A helical minibinder against a DUF2267 domain-containing protein

The target, a DUF2267 domain-containing protein from Micrococcales: MQFDQFVDLVAKRANVPPSRAQTLTYDTLRTLAERISGGEARDLAAQLPAELKPMLSELVEENAEDFDVDEFVRRLAERAGVNEEAAREAARAVMVTLREAVSPGEWDEITSQLSADYNELVGPAAT

The starting binder, 64 residues long: SSAQIRYLKRDIAKAKRMIERLEEKYDYLVESGASEEEIAETAKLIKAFKKFLKTLEQELEKAQ

Predicted structure:
Amino acid sequence: MQFDQFVDLVAKRANVPPSRAQTLTYDTLRTLAERISGGEARDLAAQLPAELKPMLSELVEENAEDFDVDEFVRRLAERAGVNEEAAREAARAVMVTLREAVSPGEWDEITSQLSADYNELVGPAAT
Amino acid sequence: SSAQIRYLKRDIAKAKRMIERLEEKYDYLVESGASEEEIAETAKLIKAFKKFLKTLEQELEKAQ
């Protein structure tokens, strides 16, 4: 999936302008990079358009933090300057688009690192 | 609106920090003798983030 296509899908799914969708994608990938291992963040970046790779490789920390979906949403809301409802909508839009952009094997690796509460962002309703 | 102005200022600051980090990476790659492909890729990213920064700055100007 190309970068412009990724951003346009997020914009449509989150009902925001493309410039806002780009920033929300950036903030969501940064929050995800804190939650998954550094090795998995690098593997994910390898399957993404060049413009998204720095969010996962340039700012990544090696040690994953173990936090639940509510904390994920809180961090995203803080980064993006939106309320938690808007952050949940943005996170779902990004994660659905991410699933479509990466191989099934990479998606399985990412979701294997997430606790079951993350199903509201990555679960069967997204399929 | 004031909410729009707040997130635009935040996003501009984030874009500037990313550009600074990519410029530092560019300088390191050149000094360390990295491949021409890796240097060119980093330069393209700097250009893309500078273009995005200009878009955000124009949106902020319209919102003020």

The site was mostly helical, running across target residues F3, S19 to D27, A50 to L59 and R79 to G81. On the binder's first helix, Y7 lay against target R20, while D11, K14 and K25 formed salt bridges with target R20, D27 and E58, respectively. On its second, L45, F49 and F52 covered target A50 and E51, M55, and S19 and Q22, in that order. All structures and binding outcomes here were computed, not measured.

Judged against the running best, initially the starting design, Y to Q at position 7 conferred diminished predicted binding. The glutamine still touched target R20 and added a hydrogen bond to the backbone of target A80, but binder M18 lost contact with target Y26. The new bond apparently did not make up for the missing ring.

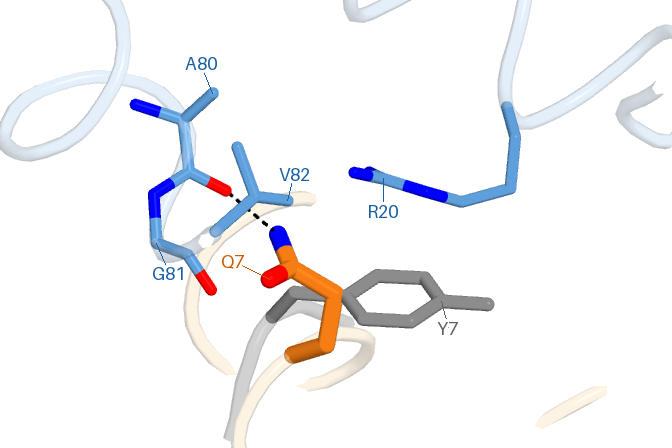
Y to Q at position 7 near target R20 and A80, with the old side chain gray, the new one orange and target residues blue. The close-ups each come from a single predicted structure, whose polar contacts are dashed; the text counts only contacts that most of the models share.

The variant with D to P at position 11 and L to D at position 45 was predicted to be a much weaker binder. It could not be placed reliably on the target. Proline disrupts helices and cannot replace the salt bridge to target R20, while aspartate put a negative charge where leucine had met target E51. Either could have been responsible.

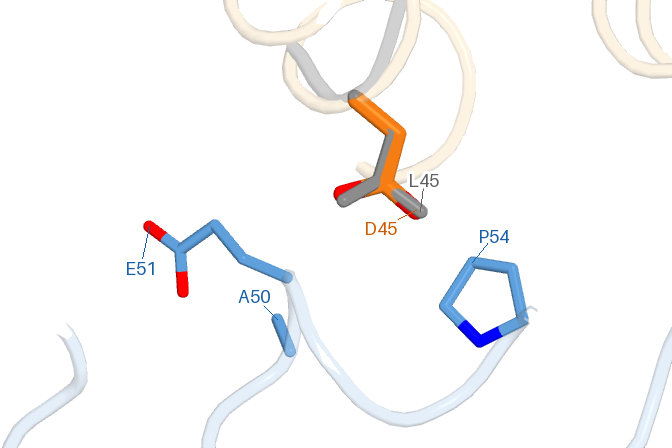
L to D at position 45, overlaid on the earlier pose beside target A50, E51 and P54.

For L to I at position 56, predicted binding was down. The leucine had only grazed target S19, yet the binder shifted, and its Y7, D11 and M18 lost contacts with target R20 or Y26. A side chain branched so near the backbone may have altered how the binder's helices fitted together.

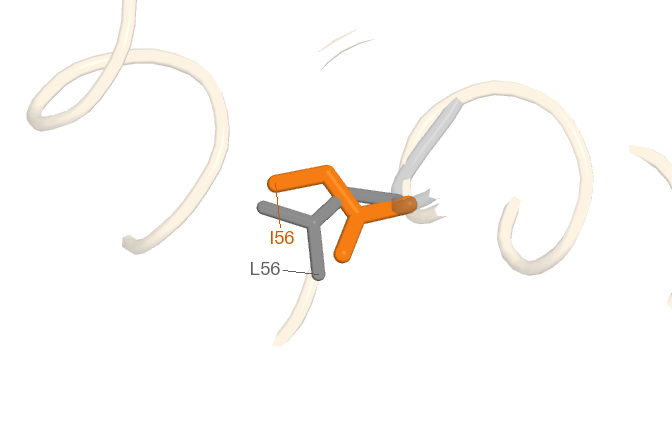
L to I at position 56, with the old binder overlaid on the new pose.

With D to N at position 11 and K to D at position 14 installed, the binder was expected to be inferior. Its placement became uncertain. The mutations removed the charge that paired with target R20 and reversed the one that paired with target D27, plausibly turning attraction into repulsion there.

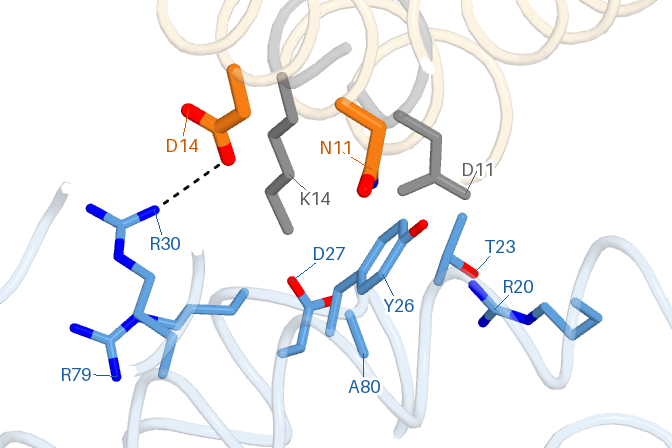
D to N at position 11 and K to D at position 14, near target R20, T23, D27 and R79.

With the running best as the baseline, K to Y at position 44 raised predicted affinity. The lysine had made no lasting contact, whereas tyrosine lay against target E51 and hydrogen-bonded to it. This pairing of ring and hydroxyl seemed to outweigh the loss of contact between binder M18 and target Y26. The variant became the running best.

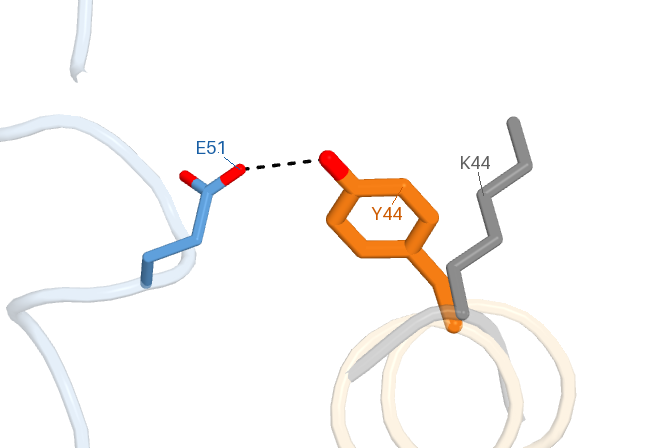
K to Y at position 44 beside target E51.

Together, D to E at position 11 and E to M at position 41 conferred essentially no change in predicted binding. The longer acid lost the salt bridge to target R20 and the hydrogen bond to target T23, and approached the like charge of target D27. Meanwhile the methionine settled on target A50, and binder Y7 and R21 gained hydrogen bonds. Gains and losses may have cancelled, and neither mutation was kept.

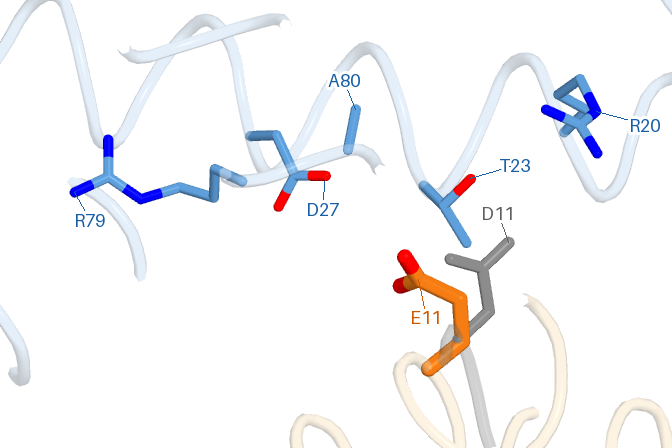
D to E at position 11 among target R20, T23 and D27.

The variant with K to G at position 14 and L to D at position 45 was modelled as a weaker binder. It adopted another pose, without the lysine's bonds to target D27 and R79 or the leucine's cover over target A50 and E51. The cost could not be divided between the mutations.

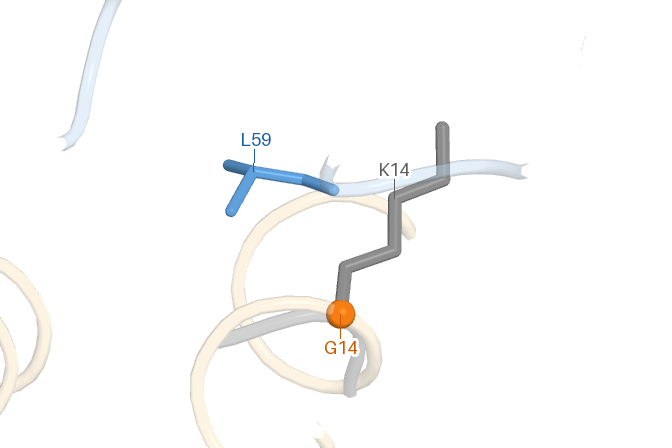
K to G at position 14 near target L59, with the old binder overlaid on the new pose.

For Y to Q at position 7, now in the binder carrying Y44, predicted binding was sharply down. Glutamine again touched target R20 and bonded to the backbone of target A80, but this time binder D11 lost its hydrogen bond to target T23. The tyrosine may have helped hold its neighbor in place.

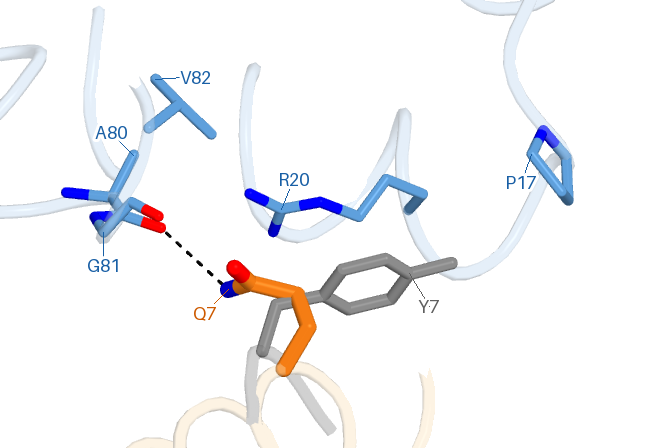
Y to Q at position 7 near target P17, R20 and A80.

With Y to W at position 7 installed, the binder was predicted to be inferior. In a different pose, the tryptophan left target R20 for R75, E78 and R79. Aromatic character alone was evidently insufficient, perhaps because the larger ring did not fit where tyrosine had.

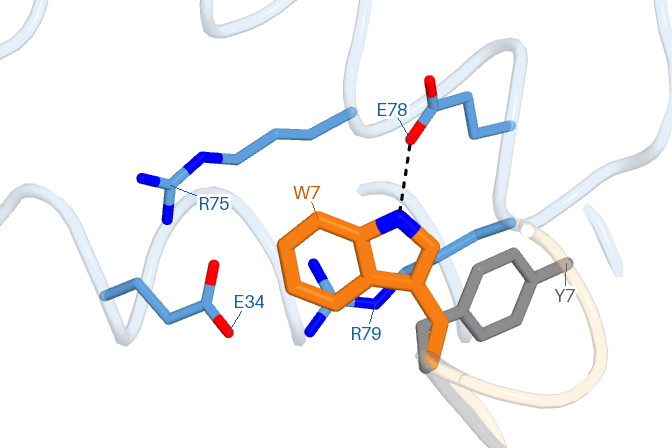
Y to W at position 7 near target R75, E78 and R79, with the old binder overlaid on the new pose.

Relative to the running best, F to L at both positions 49 and 52 greatly lowered predicted affinity. No dependable pose emerged. Both rings had rested on target Y26, with F49 also reaching target M55 and F52 reaching target S19 and Q22. Leucine is hydrophobic too, but probably lacked the breadth to fill that space.

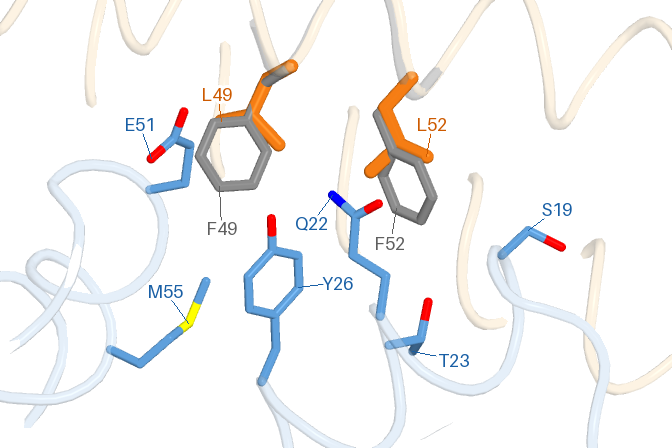
F to L at positions 49 and 52, overlaid on the earlier pose near target S19, Q22, Y26 and M55.

Judged against the running best, Y to R at position 7 with I to V at position 12 conferred greatly diminished predicted binding. The pose changed, and neither new residue held on to the target. Repulsion between the arginine and target R20 was a plausible cause, though the mutations were not separated.

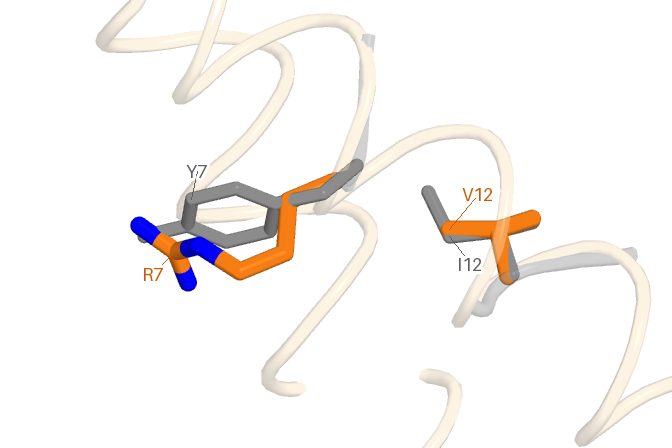
Y to R at position 7 and I to V at position 12, with the old binder overlaid on the new pose.

The variant with E to Q at position 41 and F to D at position 52 was computed to be a far weaker binder. It found no reliable placement. E41 had only brushed the target, so the likelier cause was exchanging the ring over target S19, Q22 and Y26 for a small charged group that is costly to bury.

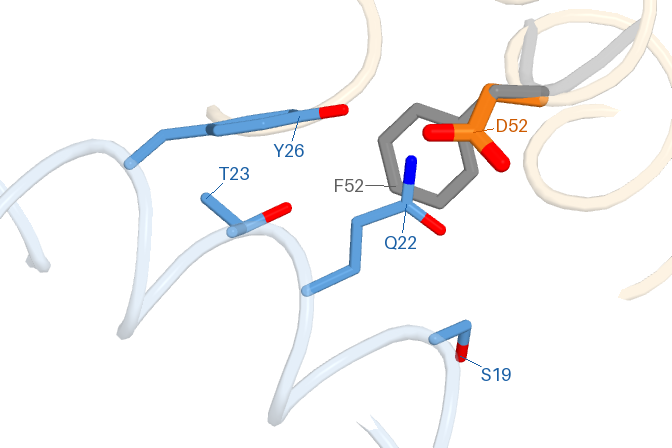
F to D at position 52, overlaid on the earlier pose near target S19, Q22 and Y26.

For I to V at position 12 with R to F at position 21, predicted binding was sharply up. Position 12 stayed clear of the target. At position 21, arginine had touched target L59, whereas phenylalanine lay against target E58, whose methylene groups can support a ring. That contact may explain the gain, but an indirect effect of valine was not excluded. Both mutations entered the running best.

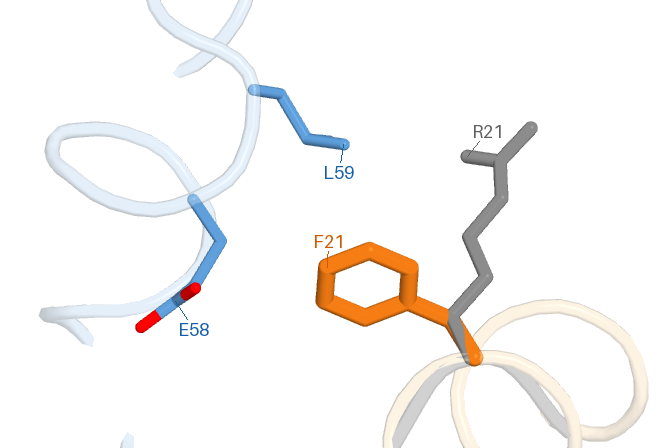
R to F at position 21 beside target E58 and L59.

With K to W at position 14 and K to R at position 25 installed, the binder was expected to be far inferior. Arginine preserved the salt bridge to target E58. Tryptophan reached target Y26, R30 and M55 but gave up the salt bridge to target D27 and the hydrogen bond to the backbone of target R79. Those polar bonds were probably worth more than the added packing.

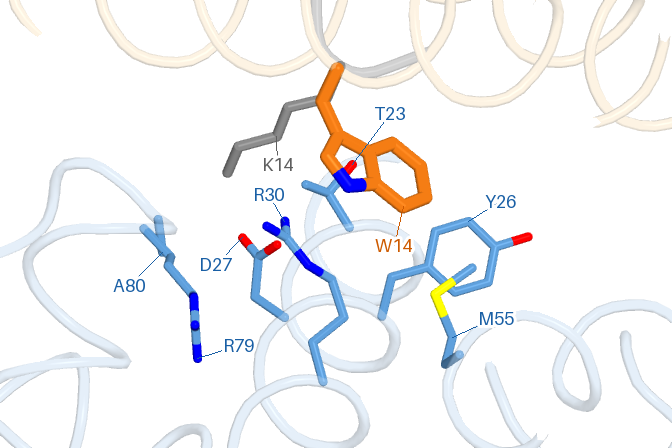
K to W at position 14 among target Y26, D27, R30 and M55.

With the running best as the baseline, F to L at position 49 greatly lowered predicted affinity. Leucine failed to maintain the ring's contacts with target Y26 and M55, and binder M18 lost touch with target P54. In this background, shrinking just one of the neighboring phenylalanines was enough for a large loss.

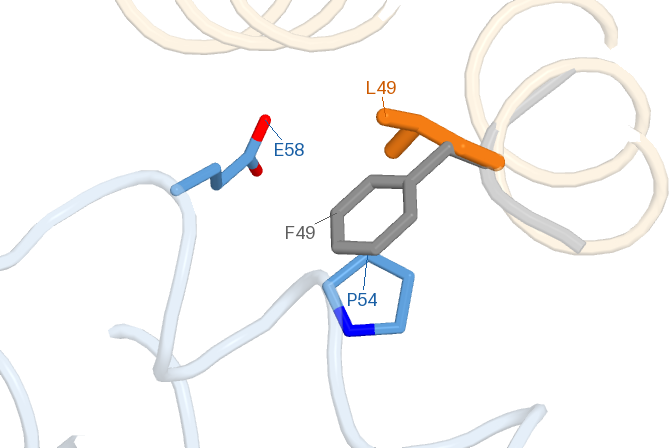
F to L at position 49 near target P54 and E58, with the old binder overlaid on the new pose.

Together, Y to S at position 7 and R to W at position 10 conferred greatly diminished predicted binding. Serine scarcely reached target R20, while tryptophan traded the arginine's contact with target G81 for a hydrogen bond to the backbone of target R79. The result was consistent with a need for tyrosine at position 7, although tryptophan may have contributed.

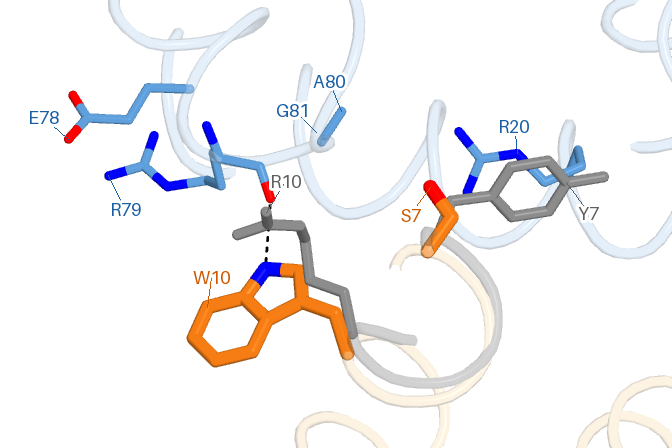
Y to S at position 7 and R to W at position 10, near target R20, R79 and G81.

The variant with Y to R at position 28 was about equal to the running best in predicted binding. Neither side chain engaged the target, which probably explained the tolerance. The mutation was not kept.

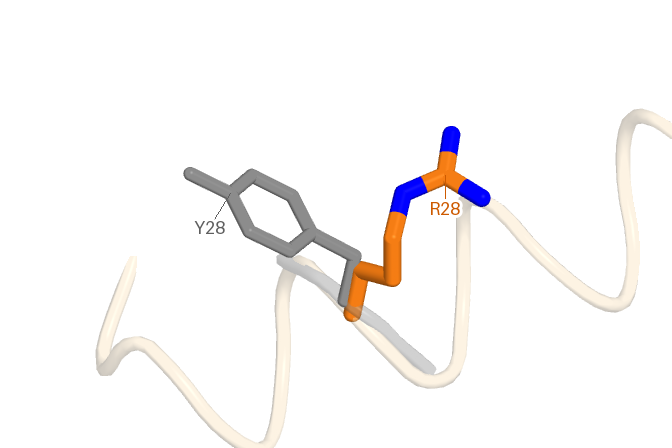
Y to R at position 28, with no target residue close enough to be drawn.

For R to L at position 10 with A to F at position 48, predicted binding was up. Leucine only skimmed target R79 to G81, but phenylalanine extended to target F3 and E51, where alanine had hardly reached E51. Binder F49 lost target M55, binder F52 lost target Y26, and binder D11 drew near the like charge of target D27. The new ring may have outweighed these costs, though it was not tested alone. Both mutations were kept.

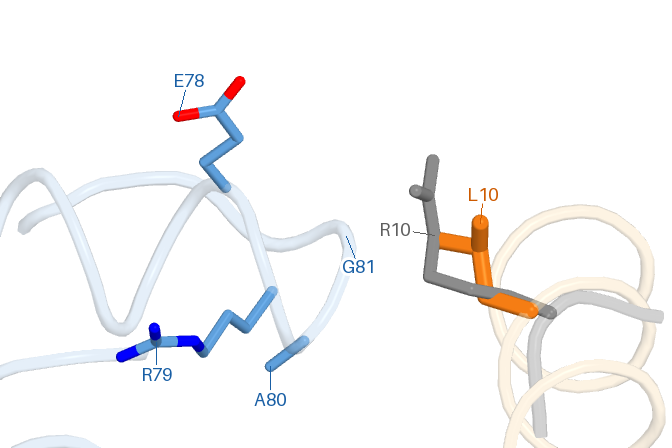
R to L at position 10 beside target R79, A80 and G81.

This variant was the best overall, carrying L10, V12, F21, Y44 and F48. It had a confidently modelled interface and was predicted to bind far better than the starting design.

The final binder: SSAQIRYLKLDVAKAKRMIEFLEEKYDYLVESGASEEEIAETAYLIKFFKKFLKTLEQELEKAQ

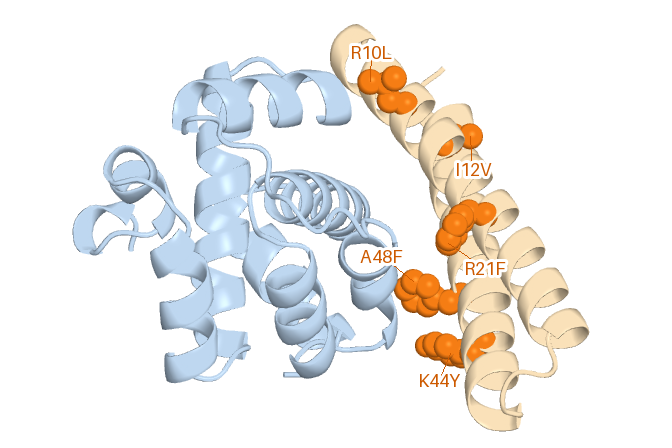
The final complex, with the target pale blue, the binder pale orange and the side chains that differ from the start as orange spheres.

The predictions favored aromatic side chains around a set of complementary charges. Binder position 7 was best as tyrosine against target R20, position 49 as phenylalanine on target Y26, and position 52 as phenylalanine on target S19 and Q22. Tyrosine at 44 added a grip on target E51, and phenylalanines at 21 and 48, facing target E58 and F3, came with further gains, each alongside another mutation. The favored designs kept aspartate at 11 for target R20, lysines at 14 and 25 for target D27 and E58, and leucines at 45 and 56. The predictions argued against replacing Y7, shrinking F49 or F52, removing the positive charge at 14, or putting an acid at 45 or 52, although much of that evidence came from paired mutations.